Q: A phenylalanine sits in a loop of the target, beside strands bearing valines and a leucine. What is this protein, and what is meant to bind it?

A: It is an antitoxin SocA-like Panacea domain-containing protein from Streptococcus, possibly just one domain of it. The binder is a 74-residue minibinder with two helices at the interface. Every structure and every effect on binding described here is computed, not measured.

Q: The target sequence is: MNPALFVANYIIEFCADHDMEISNLKLQKILYYVNARSLVELGTPIFSDKIQKWQYGPVIPKVYHEFKEYGAFPLTRDAVRQQIVTLDTTADTFAVNVQDYHSEDIEHTDIIADTVRHLANYDSFELVELTHEHEIWKKDEYQIKNGTRNISYTDEEIREYFRKHEEARIWERAV

The starting binder is: MSFEGMSPAEREEYRRYLQRLLPQKFDEAANVKARLRAAEAAGSSSSERELARQLADEFEMYKDIIIMIIRALL

Structure prediction before any mutation:
Amino acid sequence: MNPALFVANYIIEFCADHDMEISNLKLQKILYYVNARSLVELGTPIFSDKIQKWQYGPVIPKVYHEFKEYGAFPLTRDAVRQQIVTLDTTADTFAVNVQDYHSEDIEHTDIIADTVRHLANYDSFELVELTHEHEIWKKDEYQIKNGTRNISYTDEEIREYFRKHEEARIWERAV
Amino acid sequence: MSFEGMSPAEREEYRRYLQRLLPQKFDEAANVKARLRAAEAAGSSSSERELARQLADEFEMYKDIIIMIIRALL
């Protein structure tokens, strides 16, 4: 299972190759919809990371924080993160793990590319507003707005919501 | 944590500095982890819970520093 940061890398590269502008905020929404589409169409998530419920909708914290320095500015090809460094601290001696990005390892790139194309004409705030209408976000709105942290979507609640609510599958709308 | 604007000699000196710093940060992180484990084992009073909370935050900080140094050396 690919980490979400490497799926994000692929999306950034795809947008650069097709003259599509993408910000950190829009990237988070695209990752959410790509994952939702994979859950509905393939029955599996497209990345291993959990998606959290934030005030501005679904966010993957590791991806958000990686690109935080860009603020609202577009992510260009030079934003791509070639490596993920993690530290395993479960044992008495710490282990360093380095994962390298290889774009050929990204699976279901047809789903990713098609979803990015469908979402290209939405601005970031349109996507935020759409995600706020999703019951799976709205049911937790009070806690989110009162600063409760680490509220995650489950794969089951995403899959079930998008299975029942075809109107939410904005990747199926006519462009 | 950028090599931007450094001469080759300055970059090599900074790399050697980070290489020396890294084991120090591992030792500091290991110490905080041990103290966190001890605080968690000691009991559940409000002061013991607060100490454990502070040590957990400190441990996360050292982990972030270690990761940042490793990324700079890559």
């Amino acid at each position: 299972m690919n980490p979400a940061l490497f799926v994000a890398n692929y999306i950034i590269e795809f947008c650069a190759d097709h003259d599509m502008e993408i910000s950190n905020l829009k990237l988070q929404k695209i990752l959410y919809y790509v994952n939702a589409r994979s859950l509905v169409e393939l029955g599996t998530p497209i990345f291993s990371d959990k998606i959290q419920k934030w005030q501005y909708g679904p966010v993957i914290p590791k991806v958000y924080h990686e690109f935080k320095e860009y603020g609202a500015f577009p992510l260009t090809r030079d934003a791509v993160r070639q490596q993920i460094v993690t530290l395993d601290t479960t044992a008495d001696t710490f282990a360093v793990n380095v994962q390298d990005y290889h774009s050929e390892d990204i699976e279901h790139t047809d789903i990713i590319a098609d979803t990015v194309r469908h979402l290209a004409n939405y601005d970031s705030f349109e996507l935020v507003e759409l995600t706020h209408e999703h019951e799976i976000w709205k049911k937790d709105e009070y806690q989110i707005k009162n600063g409760t942290r680490n509220i995650s979507y489950t794969d089951e609640e995403i899959r079930e919501y998008f299975r029942k609510h075809e109107e939410a599958r904005i990747w199926e709308r006519a462009v | 944590m950028s090599f931007e604007g450094m001469s080759p000699a300055e970059r090599e000196e900074y790399r050697r500095y980070l290489q020396r710093l890294l084991p120090q940060k591992f030792d500091e992180a290991a110490n905080v982890k041990a103290r966190l484990r001890a605080a968690e084992a000691a009991g559940s009073s409000s002061s013991e819970r607060e100490l454990a909370r502070q040590l957990a935050d400190e441990f996360e900080m050292y982990k972030d520093i270690i990761i940042m140094i490793i990324r700079a050396l890559l």

How do they meet?

A: On the binder's first helix, F26, A29 and K33 surround that phenylalanine, the target's F94. On the second, F59 lies against the target's T89 and F94, while K63, I66, I67 and I70 together cover its V85, L87 and V96. Each variant is compared with the incumbent, the best design so far.

Q: What does E60Q do, in the second helix?

A: Predicted affinity increases, and the variant becomes the incumbent. E60 has no lasting contact, whereas Q60 rests against the target's H65. The binder's D64 also gains a salt bridge to the target's K68, while its R71 leaves V85. Removing a negative charge may help this stretch settle against the target's helix.

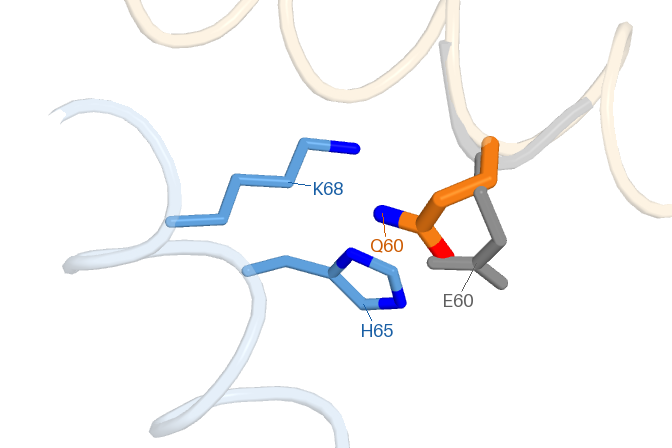
E60Q near the target's H65 and K68, with the old binder laid onto the new pose; the old side chain is gray, the new one orange and target residues blue. Each close-up shows one of several predicted models, with close polar atoms joined by dashes; the text goes by what most predictions agree on, which may be fewer bonds.

Q: And I70M, further along that helix?

A: It ranks worse. I70 touches both V85 and V96 on the target, but methionine keeps only V96. The branched isoleucine probably fits these valines better, and a new contact between the binder's R53 and the target's R149 does not compensate.

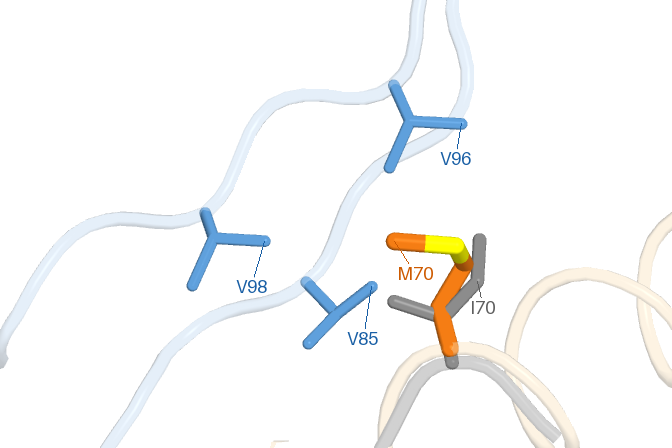
I70M with the target's V85, V96 and V98.

Q: What about R49Q, early in the second helix?

A: Predicted affinity is essentially unchanged. Neither side chain holds a steady contact with the target here, so the incumbent keeps R49.

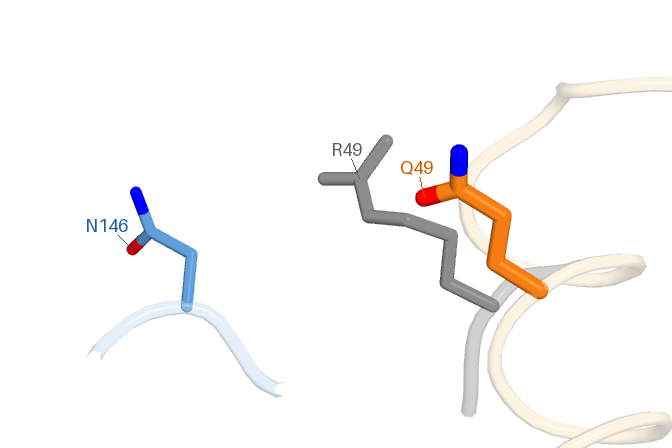
R49Q with the target's N146.

Q: How does Q60L fare?

A: Predicted affinity falls sharply. Leucine loses the contact with the target's H65, and the binder's D64 loses its bridge to K68, although R71 returns to V85. This polar patch seems poorly suited to a hydrocarbon side chain.

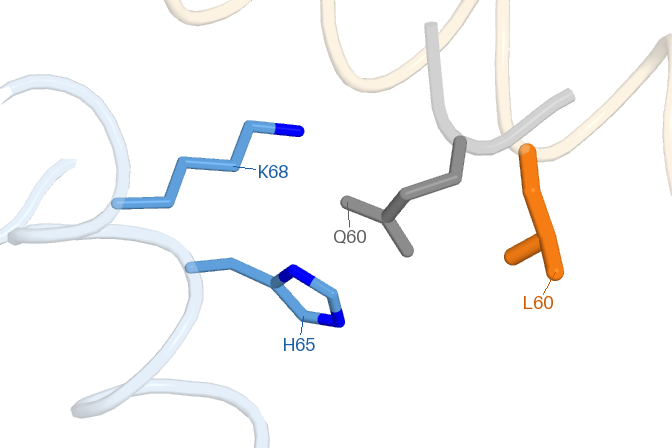
Q60L with the target's H65 and K68.

Q: Next door, what does F59L do?

A: Predicted affinity decreases. The F59 ring lies against the target's T89 and F94, while leucine only grazes T89. The binder's K33 gains contact with T89, but the smaller side chain apparently cannot replace the ring's broad surface.

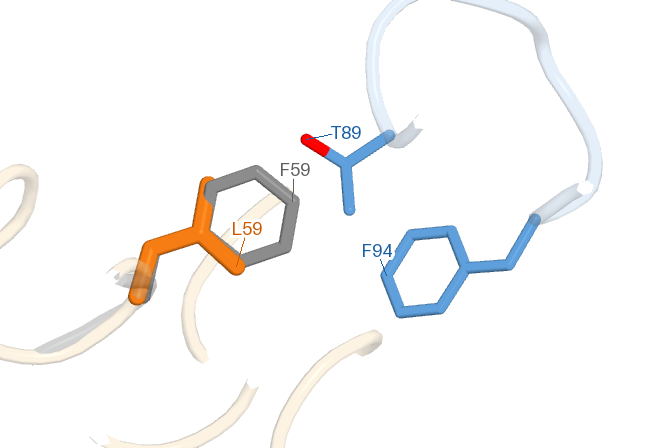
F59L with the target's T89 and F94, the old binder laid onto the new pose.

Q: And F59K?

A: The variant ranks far worse. Its placement on the target is too uncertain to describe contacts. Lysine plausibly gives up the aromatic packing against T89 and F94 while bringing a charge into a largely nonpolar spot.

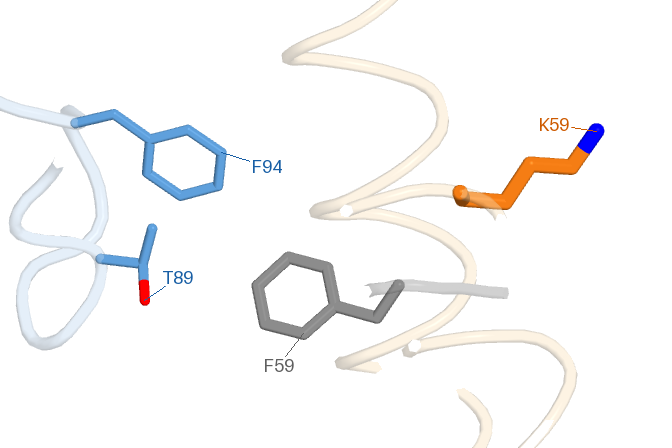
F59K with the target's T89 and F94, the variant laid onto the earlier design's pose.

Q: What happens with R71H, near the end of the second helix?

A: There is a large decrease in predicted affinity. R71 forms a salt bridge with the target's E66, despite the nearby positive charge of the target's R81. Histidine, shorter and mostly neutral, touches V85 instead. The binder's Q60 and D64 also lose their partners, which suggests that R71 helps hold this face against the target's helix.

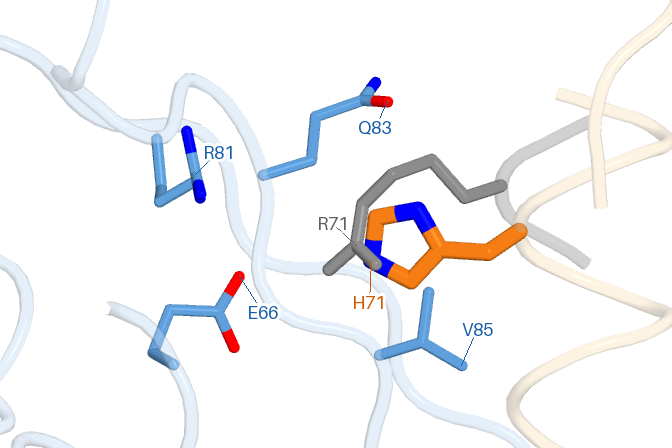
R71H with the target's E66, R81, Q83 and V85.

Q: What does Q60H give?

A: It ranks worse. As with leucine, the contact with the target's H65 and the D64 bridge to K68 disappear, and the binder's R71 returns to V85. Histidine is polar, so polarity alone seems insufficient. Glutamine's flexible reach and neutral amide may both matter.

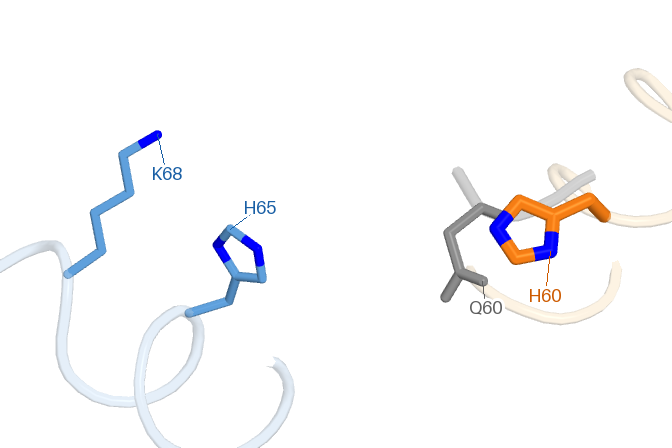
Q60H with the target's H65 and K68.

Q: In the first helix, what about A29H?

A: Predicted affinity falls steeply. A29 sits directly against the target's F94, and with histidine there no reliable binding arrangement emerges. The likely cause is a ring crowding a space sized for a methyl group.

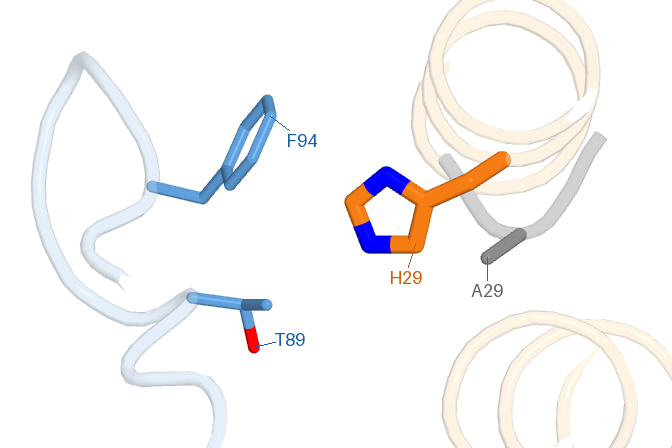
A29H with the target's T89 and F94.

Q: What does R53L do, back in the second helix?

A: It ranks about the same and is not kept. R53 only brushes the target's R149, whereas leucine lies against it. Removing a like charge and adding nonpolar contact appear to bring little on their own.

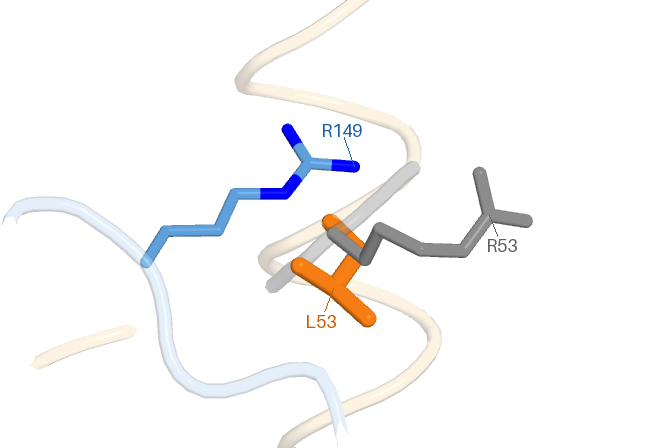
R53L with the target's R149.

Q: And R53N?

A: Predicted affinity rises, making this the new incumbent, with Q60 retained. N53 hydrogen-bonds to the backbone of the target's G147. It also rests against R149 and hydrogen-bonds to it through both side chain and backbone, while the binder's R49 gains contact with G147. Since leucine also removes the charge without benefit, the short amide's hydrogen bonding is the likelier explanation.

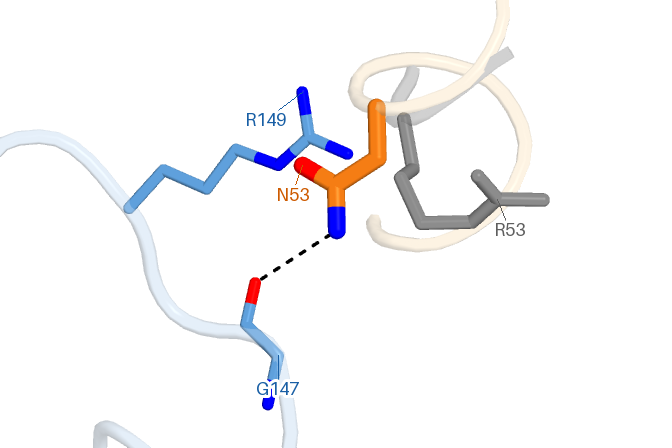
R53N with the target's G147 and R149.

Q: How about K33T, in the first helix?

A: The variant ranks worse. K33 hydrogen-bonds to the backbone of the target's T89 and A91 and lies against F94. Threonine, probably too short for that loop, only skims F94. The binder's F26 also loses L87, and its K63 loses T89. A new salt bridge from the binder's R37 to the target's D92 does not make up the difference.

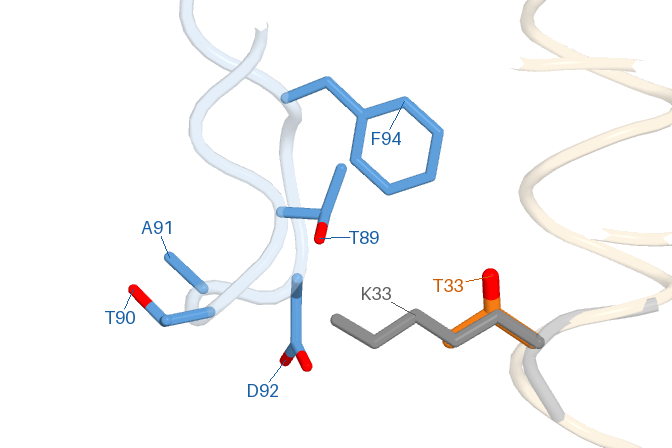
K33T with the target's T89, T90, A91, D92 and F94.

Q: What does E50A do, in the second helix?

A: Predicted affinity holds level. Neither glutamate nor alanine engages the target, and E50 stays.

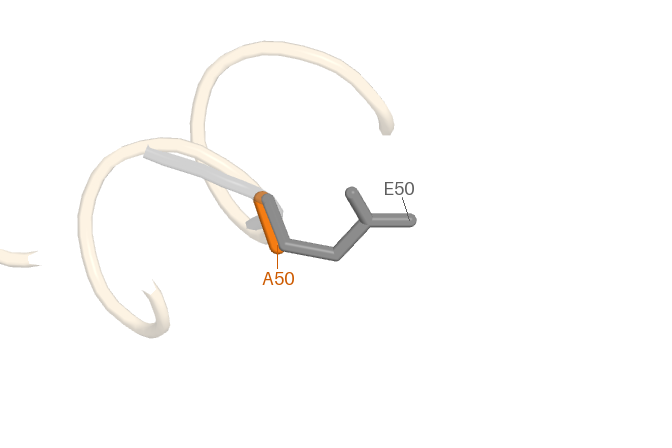
E50A, with no target residue close enough to draw.

Q: And S45G, in the loop between the helices?

A: The ranking hardly moves. This position makes no lasting target contact with either residue, and the edit is not carried forward.

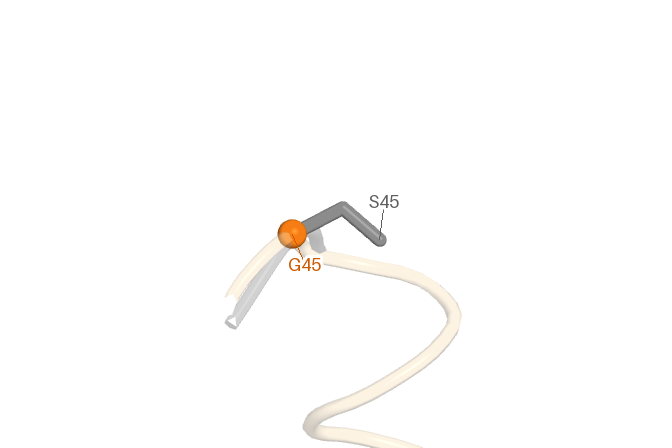
S45G, with no target residue close enough to draw.

Q: What about R37Q, in the first helix?

A: Predicted affinity stays much the same, so the incumbent stands. R37 has only a glancing contact with the target's T90, and glutamine has no steady one, so little seems to be lost.

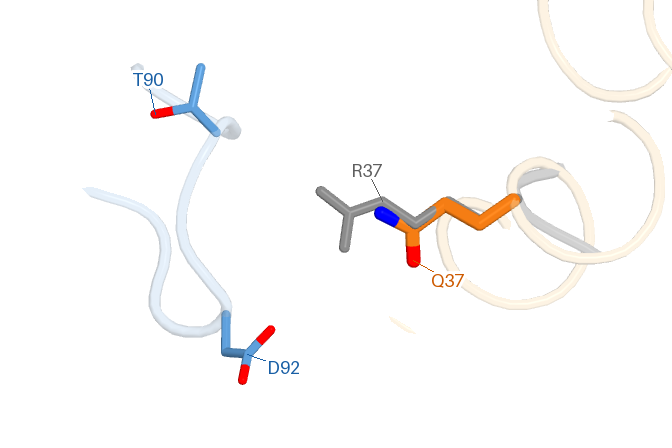
R37Q with the target's T90 and D92.

Q: Which design comes out best overall?

A: The one carrying E60Q and R53N, which ranks far better than the start and has a confidently predicted interface. In that model, the binder's D57 also forms a salt bridge with the target's R149, and its R49 hydrogen-bonds to the backbone of N146.

Its sequence is: MSFEGMSPAEREEYRRYLQRLLPQKFDEAANVKARLRAAEAAGSSSSERELANQLADEFQMYKDIIIMIIRALL

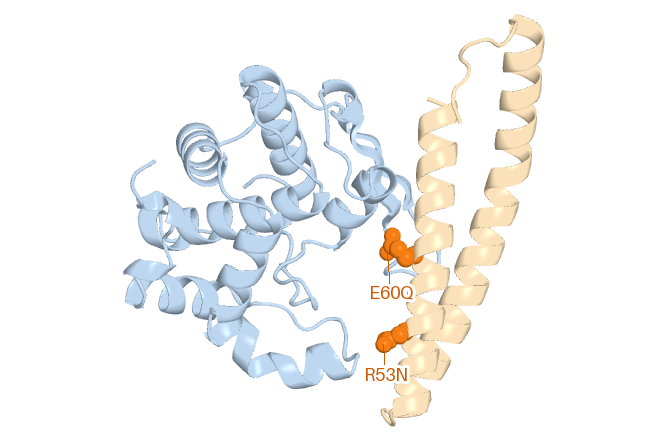
The whole final complex, with the target pale blue, the binder pale orange and side chains that differ from the start as orange spheres.

Q: What does this target want from a binder?

A: The predictions favor a closely fitted nonpolar core. Around the target's F94, that means an aromatic ring at binder position 59, a small side chain at 29, and a long lysine at 33 to reach the loop backbone. Over the target's valines, they favor isoleucine at 70. F26, K63, I66, I67 and L74 complete this surface in the model, though no edit tests them.

Around that core, they favor specific polar partners: asparagine at 53 for the target's G147 and R149, glutamine at 60 for H65, with D64 reaching K68, and arginine at 71 for E66.

They disfavor bulk at 29, shortening 33, losing the ring at 59, methionine at 70, histidine at 71, and glutamate, leucine or histidine at 60. Positions 37, 45 and 50 tolerate the edits tried. So does 49, but its variant comes before N53, after which R49 touches the target, so that tolerance may no longer hold.